# Side-chain choices for an antibody against Spo0E

How can an antibody cover a helical surface on which oily, polar and charged side chains lie side by side? This site on the sporulation protein Spo0E, from Bacillaceae, mixes aromatic rings and aliphatic groups with histidines, glutamines and acids. Burying the nonpolar groups is generally favorable, but a polar group stripped of water needs a new partner.

Target sequence: METLDRQISFHIEQDKDHLLAEIESSRQKMNLLARNQPLSSSEIVEISTYLDFLLNVYDQCRNKKAAAL

Starting antibody Fv: VH: QVQLVQSGAEVKKPGASVKVSCKASRYTFKLDLINWVRQAPGQGLEWMGEILIFLNSPYYDEKFQGRVTMTRDTSISTAYMELSRLRSDDTAVYYCARENLASPTFMEYWGQGTTVTVSS VL: DIQMTQSPSFLSASVGDRVTITCRASQSISDYLAWYQQKPEKAPKRLIYKASTLQSGVPSRFSGSGSGTEFTLTISSLQPEDFATYYCQQKWSPTATFGQGTKLEIK

Folding the sequences together gives this model.
């Protein structure tokens, strides 16, 4: 996984609640799609890629806070 | 292949506003960090601000705070920069530049530029 | 607010020369430094990010070095297409400041 740009981290720190909401919304959308489509479908691949990205962003923000202590 | 297409040249009077658009050709627009950079004639690059698309989270240089608004419309993959209370020293080429957060190499792409001329 | 100072502001060189451009930050920016090339009437093109990482598709004659407050861009053997203006940019602070530029011309 590539290191997050510092500019991106600054934006995330301003609105962590929105990041968490986007993660939850994406997880719910993926679960709904998975009930009705094959896991290889383009829509499921797209949403899972997006969710993976959001989770990595979230994890990097947590690790950054831990390092700062 | 990512392309950024900006709106056409504008001529404005002092005191007016201008809104420049920047349209991306890709589904991944939500993962974009869109920067706005301007360049006055014969001058260097000046960073104005940026917006993280999926958060709708803008951040502006202090110099432009209160005069600039950066927005987006994800349904048409378009970012906007609006600059108000224009004056002659706002005459410049305005660029949008994107960095996509899902790209393995953090590829950066620039629009073609939008010339804004502010004159009486 | 982080000031970025490039030197020289203007450089005259010949094809085949080794060229070095320096960028200094008013405070430490770690390795959060990018280098851009701009040709007349064109948008800038990023050459290097994170001080030393070459952007995909950029010729290997370009290299970057430095950390903290001093950074260099080196062109090992200048080619005709390299005559342009070069900018550094720091991305350490929320306001991503550019240097004033270095114009590289044919001697």
């Amino acid at each position: 996984m590539e290191t997050l740009d510092r500019q991106i981290s600054f934006h995330i720190e301003q609105d962590k609640d929105h990041l968490l909401a986007e993660i939850e919304s994406s997880r719910q959308k993926m679960n709904l799609l998975a009930r009705n489509q094959p896991l290889s479908s383009s829509e499921i691949v797209e949403i899972s890629t997006y969710l993976d990205f959001l989770l990595n962003v979230y994890d990097q923000c947590r690790n950054k806070k831990a390092a700062a202590l | 292949q990512v392309q950024l297409v900006q709106s056409g040249a504008e001529v404005k009077k002092p005191g007016a506003s201008v809104k420049v658009s920047c349209k991306a050709s890709r589904y991944t627009f939500k993962l974009d960090l869109i920067n706005w950079v301007r360049q006055a004639p014969g001058q260097g690059l000046e960073w104005m601000g940026e917006i993280l698309i999926f958060l709708n989270s803008p951040y502006y240089d202090e110099k432009f705070q209160g005069r600039v608004t950066m927005t987006r419309d994800t349904s048409i993959s378009t970012a906007y920069m609006e600059l108000s209370r224009l004056r002659s020293d706002d005459t410049a080429v305005y660029y949008c530049a994107r960095e996509n957060l899902a790209s393995p190499t953090f590829m950066e792409y620039w629009g073609q530029g939008t010339t804004v001329t502010v004159s009486s | 607010d982080i000031q970025m100072t490039q030197s020289p502001s203007f450089l005259s060189a010949s094809v085949g020369d080794r060229v070095t451009i320096t960028c200094r930050a008013s405070q430490s920016i770690s390795d959060y430094l990018a280098w851009y090339q701009q040709k007349p009437e064109k948008a800038p093109k990023r050459l290097i990010y994170k001080a030393s990482t070459l952007q995909s598709g950029v010729p290997s004659r370009f290299s970057g070095s430095g950390s903290g407050t001093e950074f260099t861009l080196t062109i090992s053997s200048l080619q005709p297409e390299d005559f342009a203006t070069y900018y550094c940019q720091q991305k350490w602070s929320p306001t991503a400041t550019f240097g004033q530029g270095t114009k590289l011309e044919i001697k």

All structures and outcomes here come from calculation, and none has been measured in the laboratory. Antibody residues are labelled VH or VL and numbered sequentially along each chain. Each design is compared with the reference, the best one so far, beginning with the starting Fv.

## 1. VH L52T

What happens when leucine in CDR-H2 becomes the smaller, more polar threonine?

Result: Computed binding goes down. VH L52 rests against target H11, and with threonine the complex cannot be modelled with confidence. The shorter side chain may cover the histidine ring less well. Leucine stays.

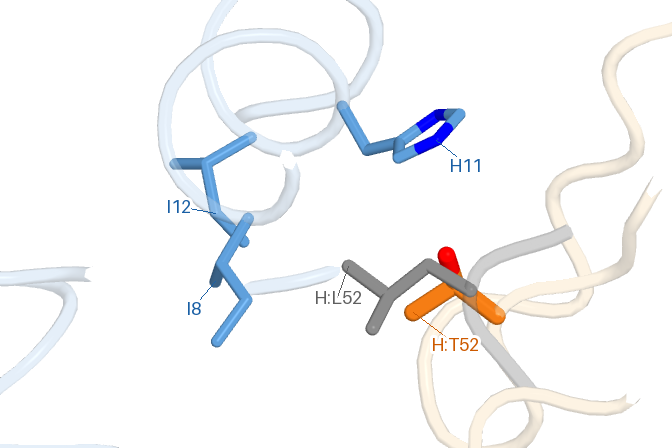
VH L52T beside target I8, H11 and I12, with the old side chain gray, the new one orange and target residues blue. These views use one predicted model apiece and draw its polar contacts as dashes; the text follows the consensus of the predictions, so the two can differ.

## 2. VH F54W

How does a larger aromatic ring fare in the same loop?

Result: The replacement is expected to hurt. VH F54 sits among target I12, L19, F53 and L54, while tryptophan yields no reliable binding arrangement. This hydrophobic patch may lack room for an indole, and phenylalanine is retained.

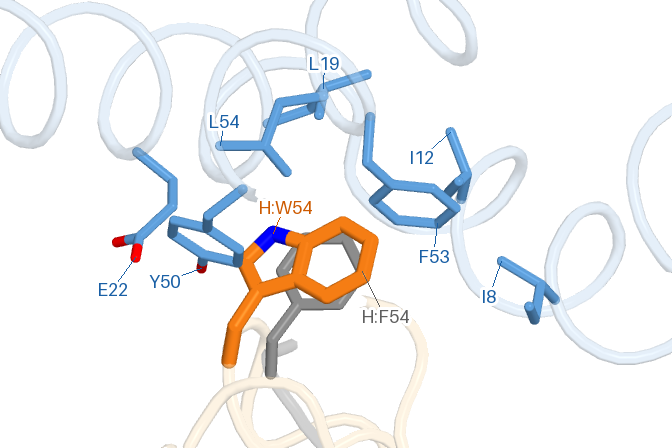
VH F54W among target I12, L19, Y50, F53 and L54.

## 3. VH L101Y

What follows from exchanging a CDR-H3 leucine for tyrosine?

Result: Predicted affinity is about the same, so the reference stands. Either side chain lies against target I8 and F53, suggesting that a ring can also supply the nonpolar surface. Elsewhere, VH L33 gains contact with target Q7, and VL K91 loses its salt bridge to target D5.

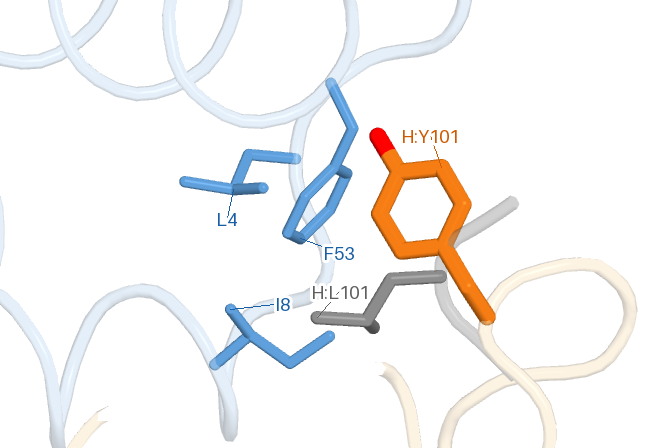
VH L101Y near target L4, I8 and F53.

## 4. VH F106T

What is the effect of threonine in place of this CDR-H3 phenylalanine?

Result: Computed binding hardly moves. VH F106 only grazes target T3 and threonine makes no lasting contact, so there is probably little to lose. VH P104 picks up target E2, while VH F54 lets go of target I12. The replacement is not kept.

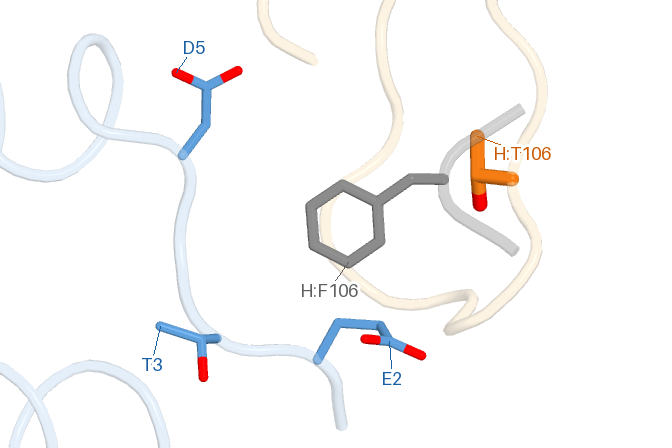
VH F106T near target E2, T3 and D5.

## 5. VH L31A

What does trimming a CDR-H1 side chain to a methyl group do?

Result: The modelled interface improves, and this design becomes the reference. Leucine touches target Y50 and F53, whereas alanine keeps only F53. VH A102 now reaches that ring too, although the salt bridge from VL K91 to target D5 disappears. Less bulk may let the loops settle more closely around target F53.

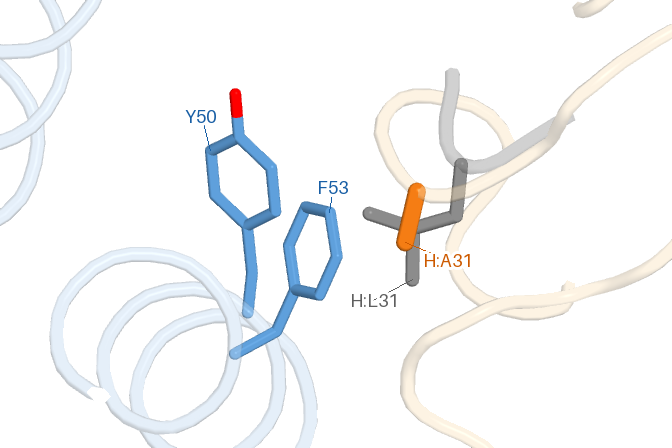
VH L31A beside target Y50 and F53.

## 6. VH K30L

How does leucine compare with the neighboring lysine it replaces?

Result: Predicted affinity decreases, and lysine stays. VH K30 forms a salt bridge with target E22 and lies along target Y50; the leucine design has no dependable placement. Leucine offers hydrocarbon for the ring but no charge for the acid, a likely source of the loss.

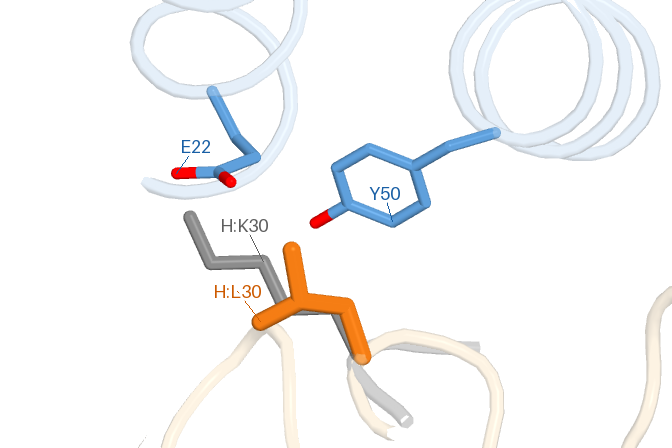
VH K30L beside target E22 and Y50.

## 7. VH L52H

What if the CDR-H2 leucine of design 1 becomes histidine?

Result: Computed binding goes down sharply, and the design is set aside. The model no longer settles on a convincing complex. A rigid, polar imidazole may be a poor substitute for leucine's nonpolar contact with target H11.

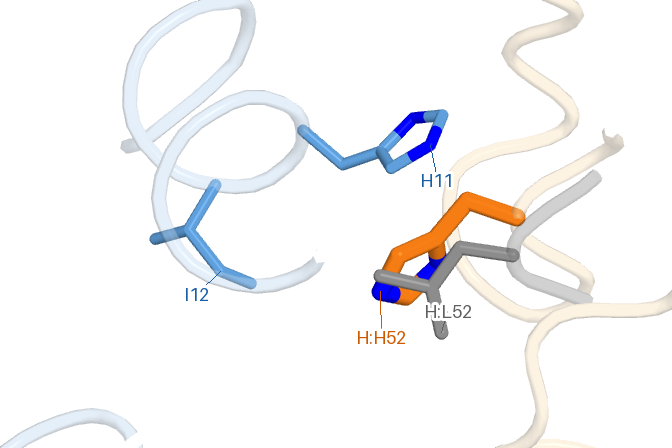
VH L52H, overlaid on the reference pose, near target H11 and I12.

## 8. VH L52N

How does asparagine, with a similar branched outline, compare with leucine here?

Result: This design is expected to be a far weaker binder, so leucine remains against target H11. Asparagine's contacts cannot be assigned reliably. Together with threonine and histidine, it suggests that the position needs hydrophobic character as well as a suitable shape.

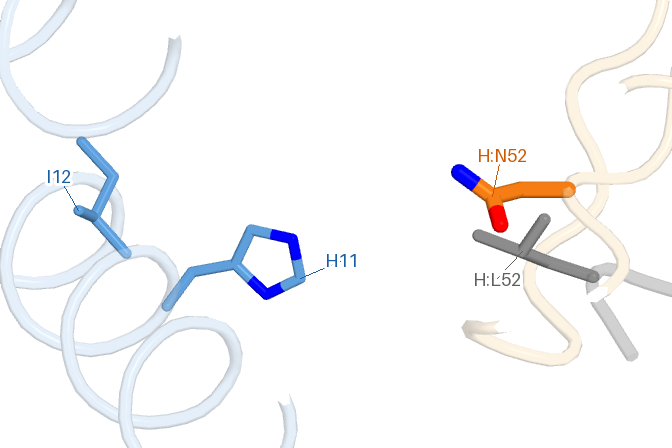
VH L52N near target H11 and I12.

## 9. VH F106R

What happens when the CDR-H3 phenylalanine gives way to arginine?

Result: Predicted affinity increases, and arginine is carried forward. In the reference, VH F106 has no stable contact with the target. Arginine reaches target E2 and forms a salt bridge with target D5, so its length and positive charge appear to suit this acidic stretch.

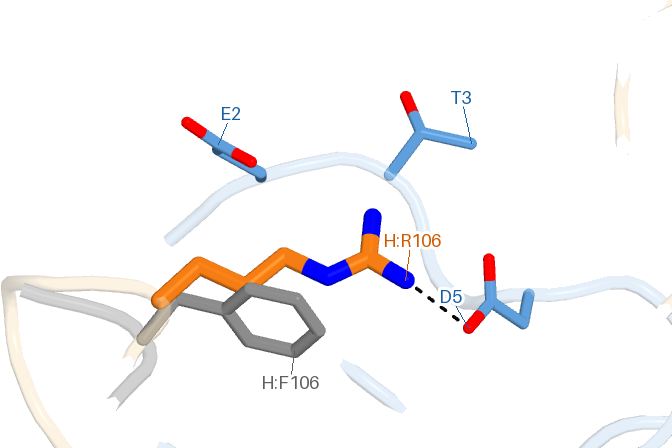
VH F106R with target E2, T3 and D5.

## 10. VH T28I and VH A31L

What comes of placing isoleucine and leucine together in CDR-H1?

Result: The modelled interface deteriorates, and neither replacement is kept. VH T28 rests on target Y50, whereas isoleucine only brushes target E46. VH L31 adds target Y50 to its contact with F53, but VH A102 loses F53. Contacts of VH F54 with target E22 and VH R106 with target E2 also go. Reversing design 5 plausibly contributes, but isoleucine's own effect cannot be separated.

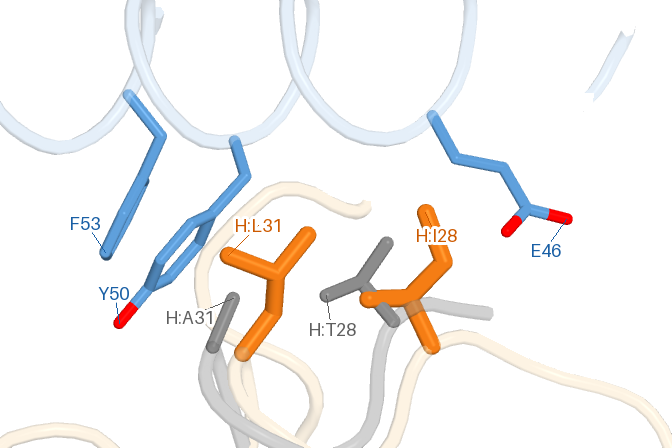
VH T28I and VH A31L near target E46, Y50 and F53.

## 11. VH L55H and VH P58T

How does CDR-H2 respond when leucine becomes histidine and proline becomes threonine?

Result: Computed binding goes up, and both replacements enter the reference. VH H55 keeps leucine's contacts with target I12 and H18 but trades H11 for D15, hydrogen bonding to that residue's backbone. Where proline only skims target H11, VH T58 makes a backbone hydrogen bond with target Q14.

Next door, VH Y59 gains a hydrogen bond to the backbone of target F10 and contacts with H11 and Q14. Meanwhile VH L33, F54 and R106 lose contact with target I8, I12 and E2, respectively. The new hydrogen bonds may outweigh the lost packing, though neither replacement can be credited alone.

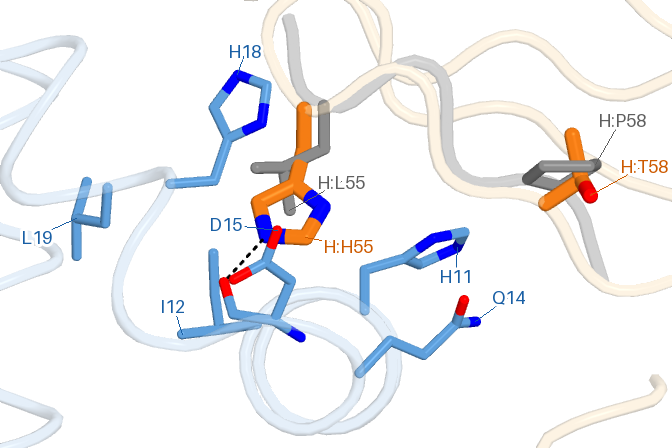
VH L55H and VH P58T near target H11, I12, Q14, D15 and H18.

## 12. VH K30L

What does the replacement from design 6 do in the current reference?

Result: Predicted affinity decreases steeply, and lysine is retained. VH K30 still pairs with target E22 and leans on Y50, and leucine again leaves the binding arrangement uncertain. The repeat supports a need for positive charge, though the contacts do not explain the larger penalty.

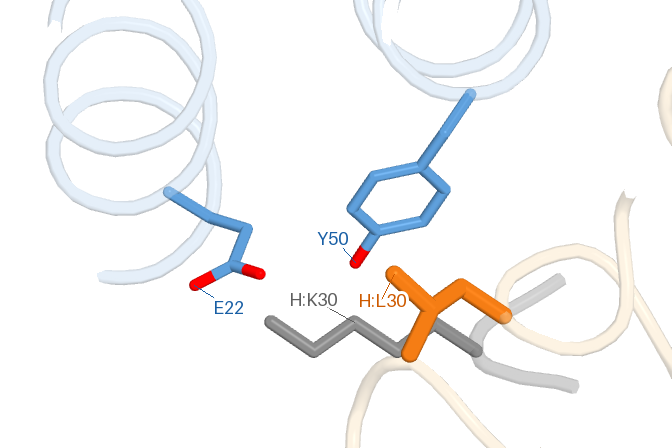
VH K30L with target E22 and Y50.

## 13. VH L33S

What is the effect of serine in place of this CDR-H1 leucine?

Result: The replacement is expected to hurt badly and is dropped. VH L33 makes only glancing contact with target Q7 and H11, yet serine gives no trustworthy complex. Such light contacts do not explain the loss; leucine may support the surrounding loops.

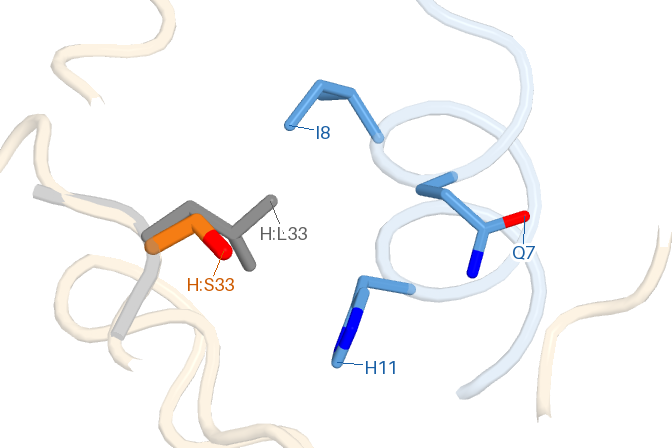
VH L33S, overlaid on the reference pose, near target Q7, I8 and H11.

## 14. VL W92Y

How does tyrosine compare with tryptophan in CDR-L3?

Result: Computed binding is essentially level, and tryptophan stays. Both residues lie against target R6 and make a backbone hydrogen bond with it, so either ring seems adequate. VH H55 also gains a backbone hydrogen bond with target H18, without evident benefit.

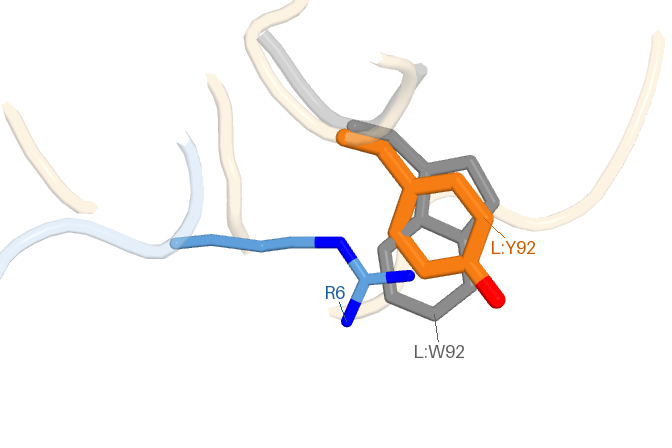
VL W92Y beside target R6.

## 15. VH L101D

What if the CDR-H3 leucine of design 3 becomes aspartate?

Result: The modelled interface deteriorates severely, and leucine is kept. VH L101 covers target I8 and F53, while the aspartate design cannot be placed with confidence. Since tyrosine is tolerated, the likely problem is a short, charged group facing a nonpolar patch.

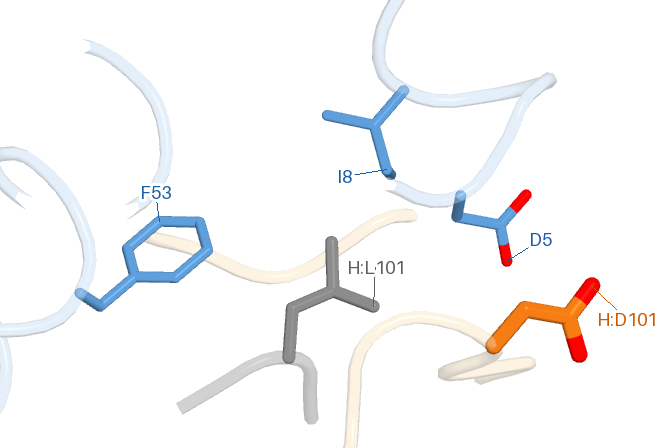
VH L101D, overlaid on the reference pose, near target D5, I8 and F53.

## 16. VH T28L

What follows when this CDR-H1 threonine becomes leucine?

Result: The replacement is expected to help, and it joins the reference. Threonine touches only target Y50; leucine spans target E46, T49 and Y50 and adds a backbone hydrogen bond with E46. Branching farther from the backbone may fit better than isoleucine's shape, although design 10 is not a clean comparison.

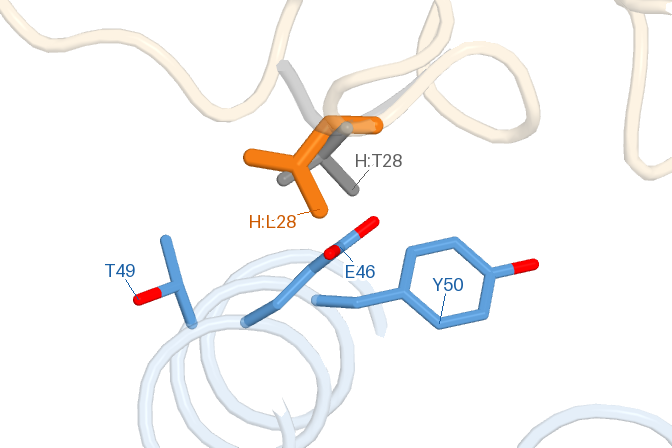
VH T28L beside target E46, T49 and Y50.

## 17. VH R106Y

How does tyrosine fare in place of the CDR-H3 arginine?

Result: Computed binding goes down a long way, so arginine stays. Tyrosine cannot reproduce the salt bridge to target D5, and no reliable complex emerges. Lost charge is probably only part of the cause, because earlier designs accommodate uncharged phenylalanine and threonine here.

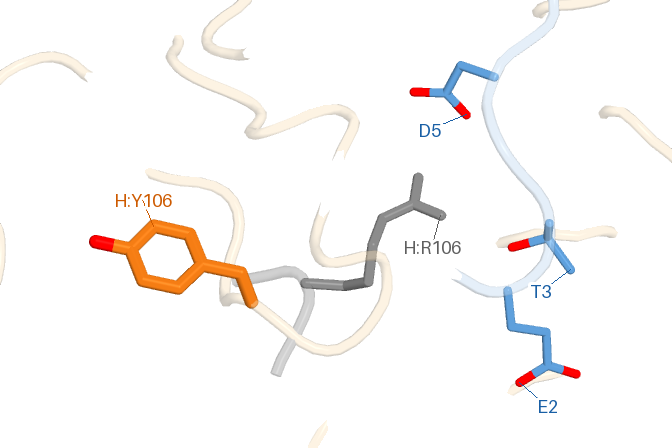
VH R106Y, overlaid on the reference pose, near target E2, T3 and D5.

## What the target asks of a binder

Design 16 is the best overall. It carries VH T28L, L31A, L55H, P58T and F106R, has a confidently modelled interface, and is expected to be a far stronger binder than the start.

Final sequence: VH: QVQLVQSGAEVKKPGASVKVSCKASRYLFKADLINWVRQAPGQGLEWMGEILIFHNSTYYDEKFQGRVTMTRDTSISTAYMELSRLRSDDTAVYYCARENLASPTRMEYWGQGTTVTVSS VL: DIQMTQSPSFLSASVGDRVTITCRASQSISDYLAWYQQKPEKAPKRLIYKASTLQSGVPSRFSGSGSGTEFTLTISSLQPEDFATYYCQQKWSPTATFGQGTKLEIK

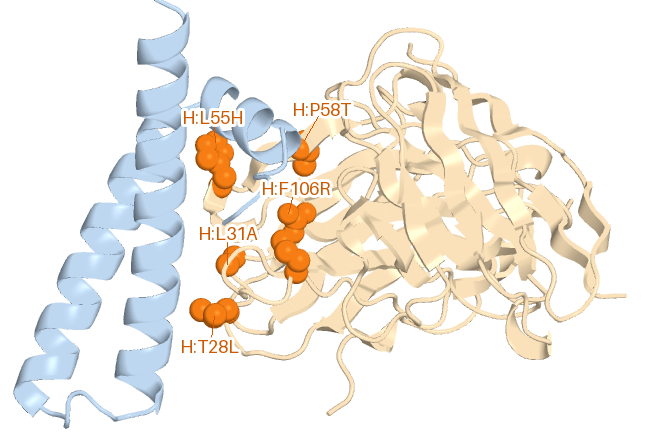
The whole final complex, with the target pale blue, the binder pale orange and side chains that differ from the start as orange spheres.

The predictions favor well-fitted nonpolar side chains along the target helices: VH L28 against target T49 and Y50, VH F54 among target L19, F53 and L54, and VH L52 on target H11. Leucine or tyrosine serves at VH 101 against target I8 and F53, while small alanine is preferred to leucine at VH 31.

They also favor positive charges opposite the acids, with VH K30 at target E22 and VH R106 at target D5. VH H55 and T58, as a pair, bring hydrogen bonds to target D15 and Q14, and either tryptophan or tyrosine at VL 92 suits target R6.

The predictions argue against polar replacements at VH 52, tryptophan at VH 54, aspartate at VH 101, and giving up either positive charge. They also disfavor serine at VH 33, a position that appears to matter despite little direct contact.